# Mutating a helical minibinder against YrhB

The site on YrhB, an uncharacterized *Escherichia coli* protein, poses a mixed chemical problem. Its strands and helices present aromatic and aliphatic side chains among charges and polar backbone groups. A binder has to cover the nonpolar surface while replacing the hydrogen bonds that buried polar groups would otherwise make with water.

Target sequence: MITYHDAFAKANHYLDDADLPVVITLHGRFSQGWYFCFEAREFLETGDEAARLAGNAPFIIDKDSGEIHSLGTAKPLEEYLQDYEIKKATFGLP

Starting binder: MKFLREYAERAVRSMAESLPESEERDRILRVAREAIGNEEFSVEEFEREFDRELRKIEDDETRFMLELLAKQLKYFLGYRERQ

Folding the sequences together gives this model.
Amino acid sequence: MITYHDAFAKANHYLDDADLPVVITLHGRFSQGWYFCFEAREFLETGDEAARLAGNAPFIIDKDSGEIHSLGTAKPLEEYLQDYEIKKATFGLP
Amino acid sequence: MKFLREYAERAVRSMAESLPESEERDRILRVAREAIGNEEFSVEEFEREFDRELRKIEDDETRFMLELLAKQLKYFLGYRERQ
């Protein structure tokens, strides 16, 4: 298991690989770890749609494995989190 | 600026949902909401007031999550002050 401190460090490292500066817009706890949403810094500051990130899927960090799992942008975050919870409870995802 | 405020407000709401209900939670999130809603609330005032409430929280994970929220809010507040 990892701490939230370690999870946040992983999240920042994951986001440092982005081609442009990004900002975490949401973060929180769910039953299997922590989730993070992010967006382009320039878009948040200017409102310029040309600066908006495409394909900036939320991700989670699993509390037990410490692994990062990217979710998706096709449905609400809550549905992706529920899917993850169910799949892990059923199949024991790492 | 409009998007930054909306994201800051959403971050506070998400934090409230992620933390167990407590008077300590309510007090520190009230500081956050006041800072967002009052355009004259400075980054320095926020740091001071938020830290005062943060020191009262005993749970290490909760404190760390709130420190991250503070970083997000300081980003919004700092940008607002520079405008």

The structures and binding effects described here are all computed, not measured. The 83-residue binder begins without a reliable placement on YrhB. Each variant is compared with the parent sequence, the best design so far. Mutations are always in the binder.

## Ala11→Gly + Glu61→Met

It would seem that Ala11→Gly + Glu61→Met leaves predicted affinity about where it was. Helix 1 loses a methyl group and helix 4 a charge, but the binder still finds no definite position. The starting sequence remains the parent.

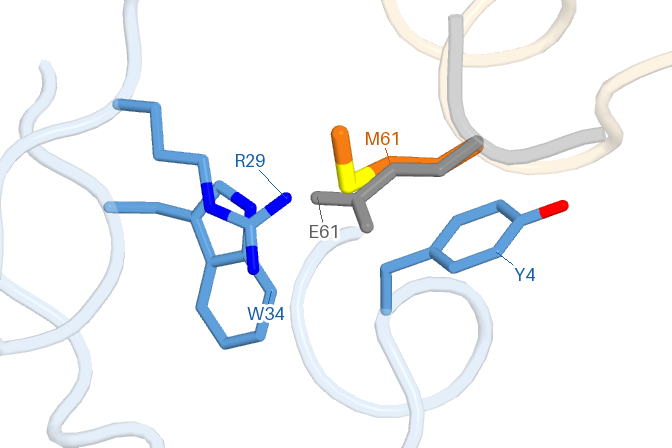
Glu61→Met, with the old side chain gray, the new one orange, and target Tyr4, Arg29 and Trp34 blue. Each close-up shows one of several predicted models, with close polar atoms joined by dashes; the text follows the consensus of the predictions, so the two can differ.

## Met1→Lys + Ala11→Glu

Following Met1→Lys + Ala11→Glu, predicted binding is about as strong as before. The N-terminal Lys1 makes a backbone-to-backbone hydrogen bond with target Glu45. Glu11 lies against target Thr25 and Leu26, hydrogen-bonding to His27 and the Leu26 backbone. These contacts bring no clear advantage, and neither mutation is kept.

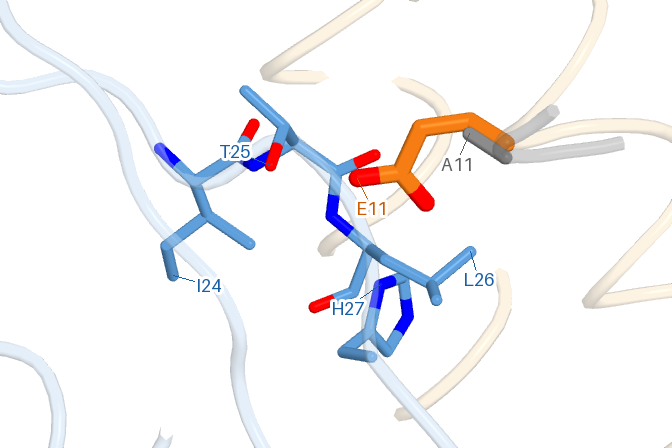
Ala11→Glu beside target Ile24, Thr25, Leu26 and His27.

## Ser18→Asp + Phe64→Asn

One would expect Ser18→Asp + Phe64→Asn to weaken binding. Helix 1 gains a charge and helix 4 loses an aromatic ring. Neither parent nor variant docks convincingly, so contacts cannot explain the decline. The pair is dropped.

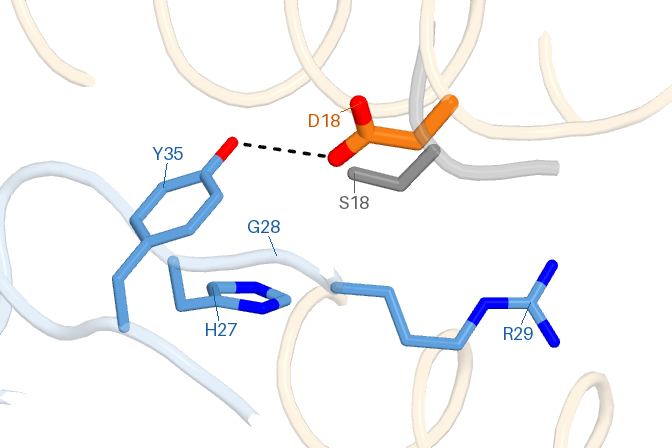
Ser18→Asp near target His27, Gly28, Arg29 and Tyr35.

## Glu61→Asp + Thr62→Asp

With Glu61→Asp + Thr62→Asp, computed target engagement improves. A defined complex emerges: on helix 4, Asp61 rests against target Tyr4 and Asp62 forms a salt bridge with target Arg29. That charge pairing plausibly helps position the helix, although the two contributions cannot be separated. Both mutations enter the parent sequence.

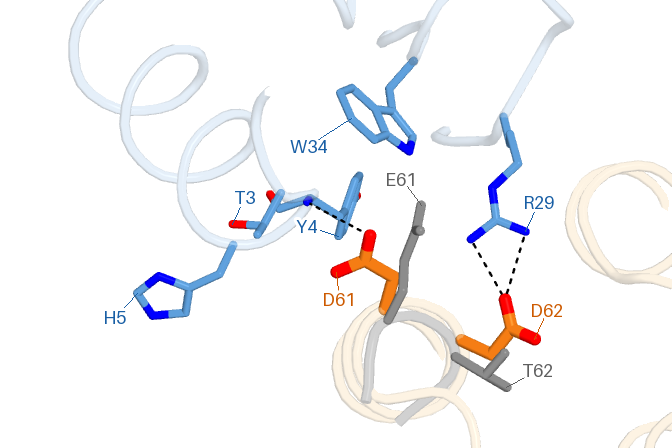
Glu61→Asp + Thr62→Asp with target Tyr4, His5 and Arg29.

## Ser18→Thr + Asp61→Lys

Ser18→Thr + Asp61→Lys appears to lower predicted affinity. In the parent, Ser18 touches target Gly28 and hydrogen-bonds with Arg29, while Asp61 meets target Tyr4. The variant has no dependable placement and is discarded. Repulsion between lysine and target Arg29 is one possible cause, and threonine's poorer fit in helices is another.

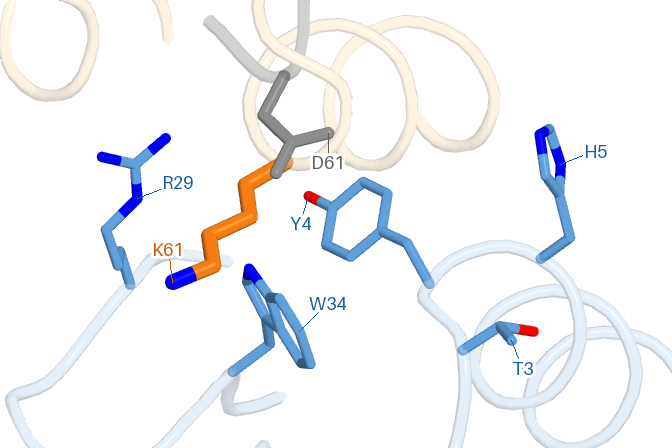
Asp61→Lys near target Tyr4, His5 and Arg29.

## Asp62→Glu + Met65→Lys

After Asp62→Glu + Met65→Lys, the binder is predicted to bind far more weakly. The parent's Asp62 pairs with target Arg29, and Met65, a turn along helix 4, covers target Tyr4, Gly28 and Arg29. Docking now becomes uncertain. The longer acid may misalign the salt bridge, or lysine may repel the arginine. The parent stands.

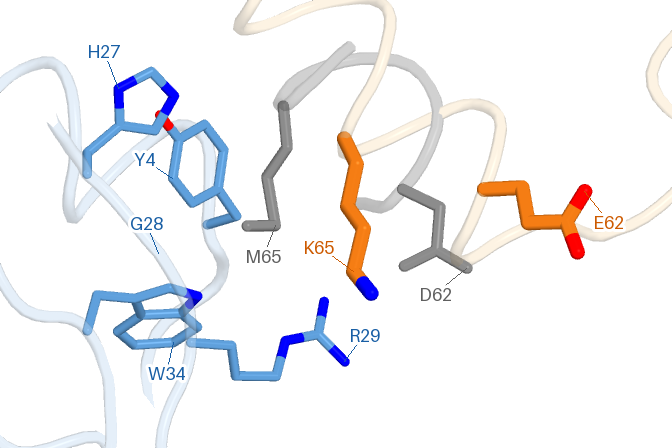
Asp62→Glu + Met65→Lys with target Tyr4, Gly28 and Arg29.

## Tyr7→Phe + Met65→Leu

The Tyr7→Phe + Met65→Leu variant is expected to bind more weakly than the parent. Tyr7, on helix 1, originally contacts target Thr25, Glu39 and Leu44. Removing its hydroxyl while branching the side chain at binder position 65 leaves no trustworthy complex to interpret. Neither mutation is retained.

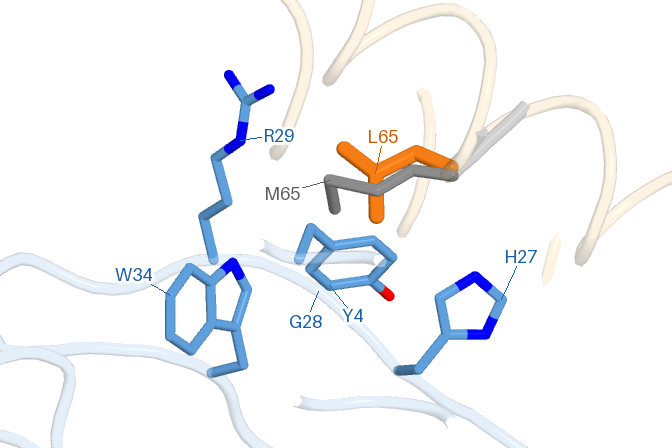
Met65→Leu near target Tyr4, His27, Gly28 and Arg29.

## Asp61→Tyr

Modelled engagement with Asp61→Tyr is comparable to the parent's. Tyrosine keeps the contact with target Tyr4 and also reaches Arg29. The binder shifts, gaining backbone hydrogen bonds to target Leu44 and Glu45, while its Ser14 lets go of target Leu26, His27 and Tyr35. Gains and losses may cancel. Asp61 stays, though its charge seems dispensable.

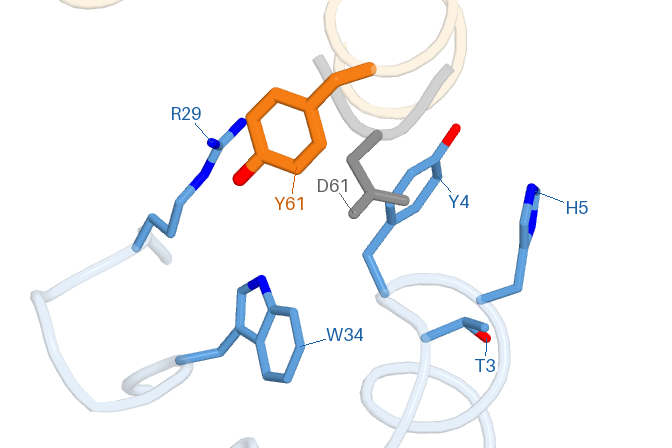
Asp61→Tyr beside target Tyr4, Arg29 and Trp34.

## Met65→Leu

It would seem that Met65→Leu alone leaves predicted affinity slightly lower. Leucine still touches target Tyr4, and its backbone hydrogen-bonds to target His27, but it no longer reaches Gly28 or Arg29. Binder Ser18 also loses part of its contact with that arginine. Methionine's longer, flexible chain probably spans this surface better, and it is retained.

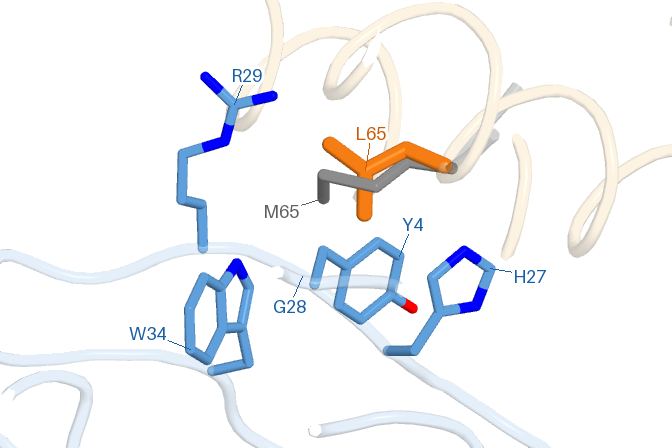
Met65→Leu with target Tyr4, His27, Gly28 and Arg29.

## Leu68→Ile

Following Leu68→Ile, the binder is predicted to bind more strongly. Both isomers project from helix 4 against target Tyr4, Phe8 and His27, so the contacts alone do not explain the gain. Branching nearer the backbone may fit these rings more snugly. Ile68 joins the parent sequence.

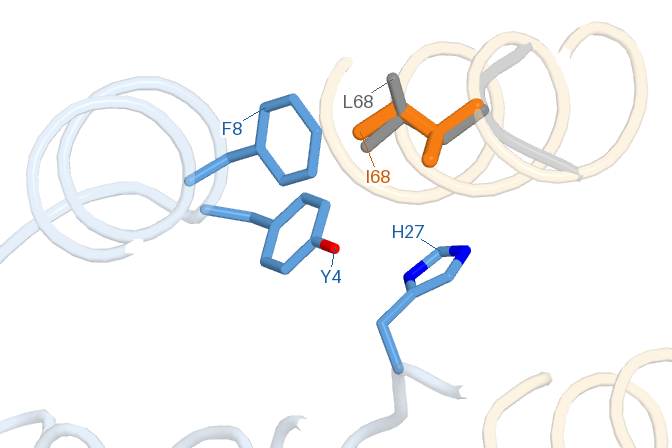
Leu68→Ile beside target Tyr4, Phe8 and His27.

## Met65→Leu + Ile68→Gln

One would expect Met65→Leu + Ile68→Gln to weaken binding greatly. The parent's two residues together cover target Tyr4, Phe8 and His27 through Arg29, whereas the variant has no settled position. Since Leu65 alone costs little in the earlier parent, placing a polar amide against the aromatic patch is the likelier main cause. The pair is dropped.

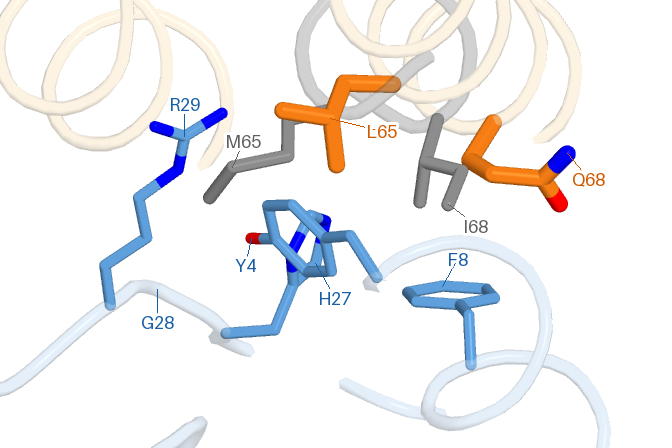
Met65→Leu + Ile68→Gln with target Tyr4, Phe8, His27 and Arg29.

## Arg10→Gln + Ser14→Gln

With Arg10→Gln + Ser14→Gln, computed engagement is reduced. Both helix 1 positions still touch target Leu26. Gln14 keeps serine's hydrogen bond to the target His27 backbone but loses the one to Tyr35, and binder Ser18 separates from target Arg29. The bulkier Gln14 may prevent a close approach, although it is not tested alone. The parent stands.

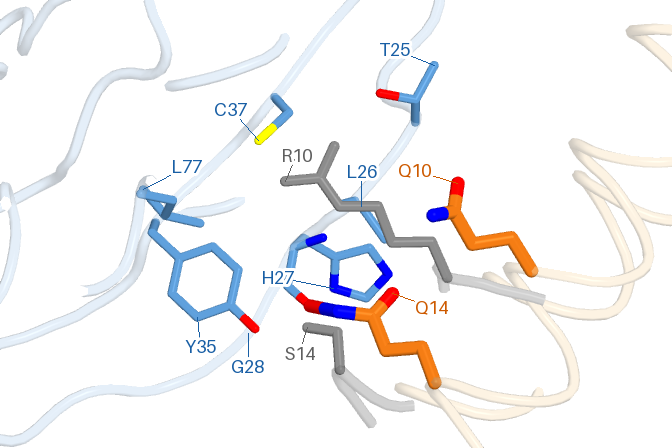
Arg10→Gln + Ser14→Gln near target Leu26, His27 and Tyr35.

## Ile28→Val + Lys71→Ile

Ile28→Val + Lys71→Ile appears to raise predicted affinity slightly. Neither position, on helices 2 and 4 respectively, consistently touches YrhB before or after. Binder Met15 gains a contact with target His27, suggesting an indirect adjustment of the helices. Both mutations carry forward.

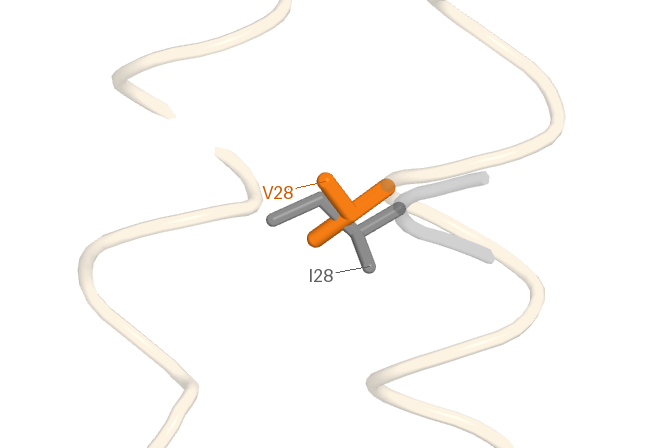
Ile28→Val, with no target residue close enough to draw.

## Phe3→Leu

After Phe3→Leu, modelled binding is weaker. At the start of helix 1, phenylalanine lies against target Phe43 and Gly47, while leucine meets Phe43 and Leu44. Binder Asp61 loses a hydrogen bond to the target Tyr4 backbone. New hydrogen bonds from binder Tyr7 and Gln72 apparently fail to offset this and the missing aromatic ring. Phe3 stays.

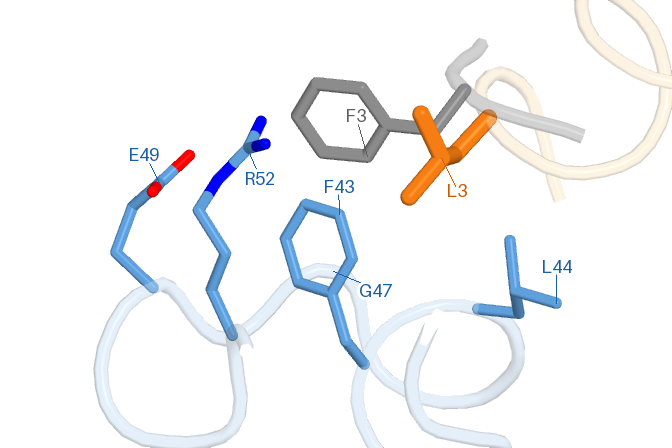
Phe3→Leu beside target Phe43, Leu44, Gly47 and Arg52.

## Ser18→Thr + Phe64→Tyr

The Ser18→Thr + Phe64→Tyr variant is expected to bind far more weakly. Thr18 preserves serine's contacts, and Tyr64 meets target Tyr4, His5 and Phe8 just as phenylalanine does. Binder Ser14 loses touch with target Leu26, which hardly explains so large a decline. Burying the new hydroxyl or accommodating threonine's methyl could be costly. Neither mutation is kept.

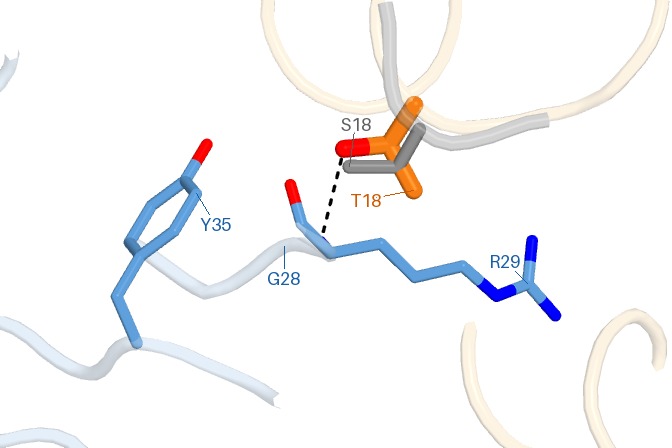
Ser18→Thr with target Gly28, Arg29 and Tyr35.

## Tyr7→Ile + Arg55→Glu

With Tyr7→Ile + Arg55→Glu, predicted engagement improves greatly. Ile7 keeps the contact with target Thr25 but gives up Leu44. Binder Phe3 moves from target Gly47 to Arg52, binder Leu4 gains target Phe43, and binder Gln72 gains target Ile24. The smaller side chain may let helix 1 settle differently. Position 55, on binder helix 3, makes no persistent target contact in either form, but its charge reversal could also contribute. Both mutations are kept.

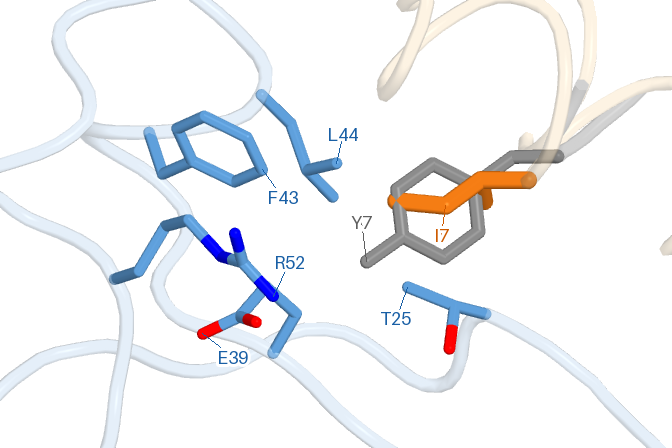
Tyr7→Ile near target Thr25, Phe43, Leu44 and Arg52.

## The resulting design

The best design combines Tyr7→Ile + Ile28→Val + Arg55→Glu + Glu61→Asp + Thr62→Asp + Leu68→Ile + Lys71→Ile. Its interface is confidently modelled, and its predicted binding is far stronger than the starting binder's.

Final sequence: MKFLREIAERAVRSMAESLPESEERDRVLRVAREAIGNEEFSVEEFEREFDRELEKIEDDDDRFMLEILAIQLKYFLGYRERQ

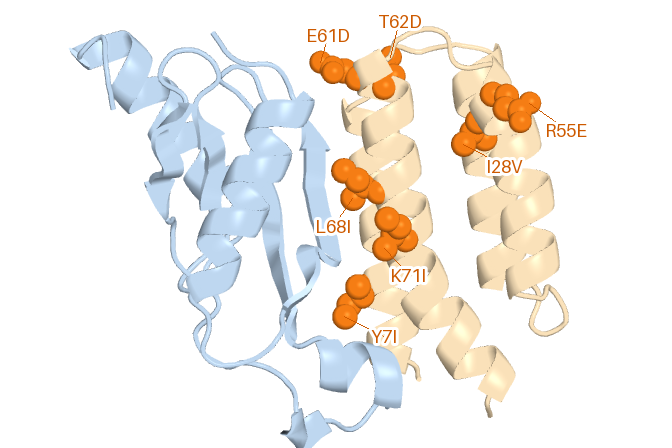
The final complex, with YrhB pale blue, the binder pale orange and mutated side chains as orange spheres.

## What YrhB asks of a binder

On helix 4, the predictions favor nonpolar Phe64 and Ile68 against target Tyr4 and Phe8, flexible Met65 across target His27 to Arg29, and the short acid Asp62 opposite that arginine. Binder position 61 accepts aspartate or tyrosine. Farther along, Gln72, Tyr75, Tyr79 and Arg82 extend the interface, though none is varied here.

On helix 1, they favor small hydrogen-bonding serines at positions 14 and 18 beside the target strand, an aromatic ring at position 3, and isoleucine at position 7, tested only together with Glu55.

They disfavor lysine near target Arg29, more polar side chains at binder positions 64 and 68, and larger replacements for either serine. Each of these cautions rests on paired mutations, so the individual penalties remain inferences.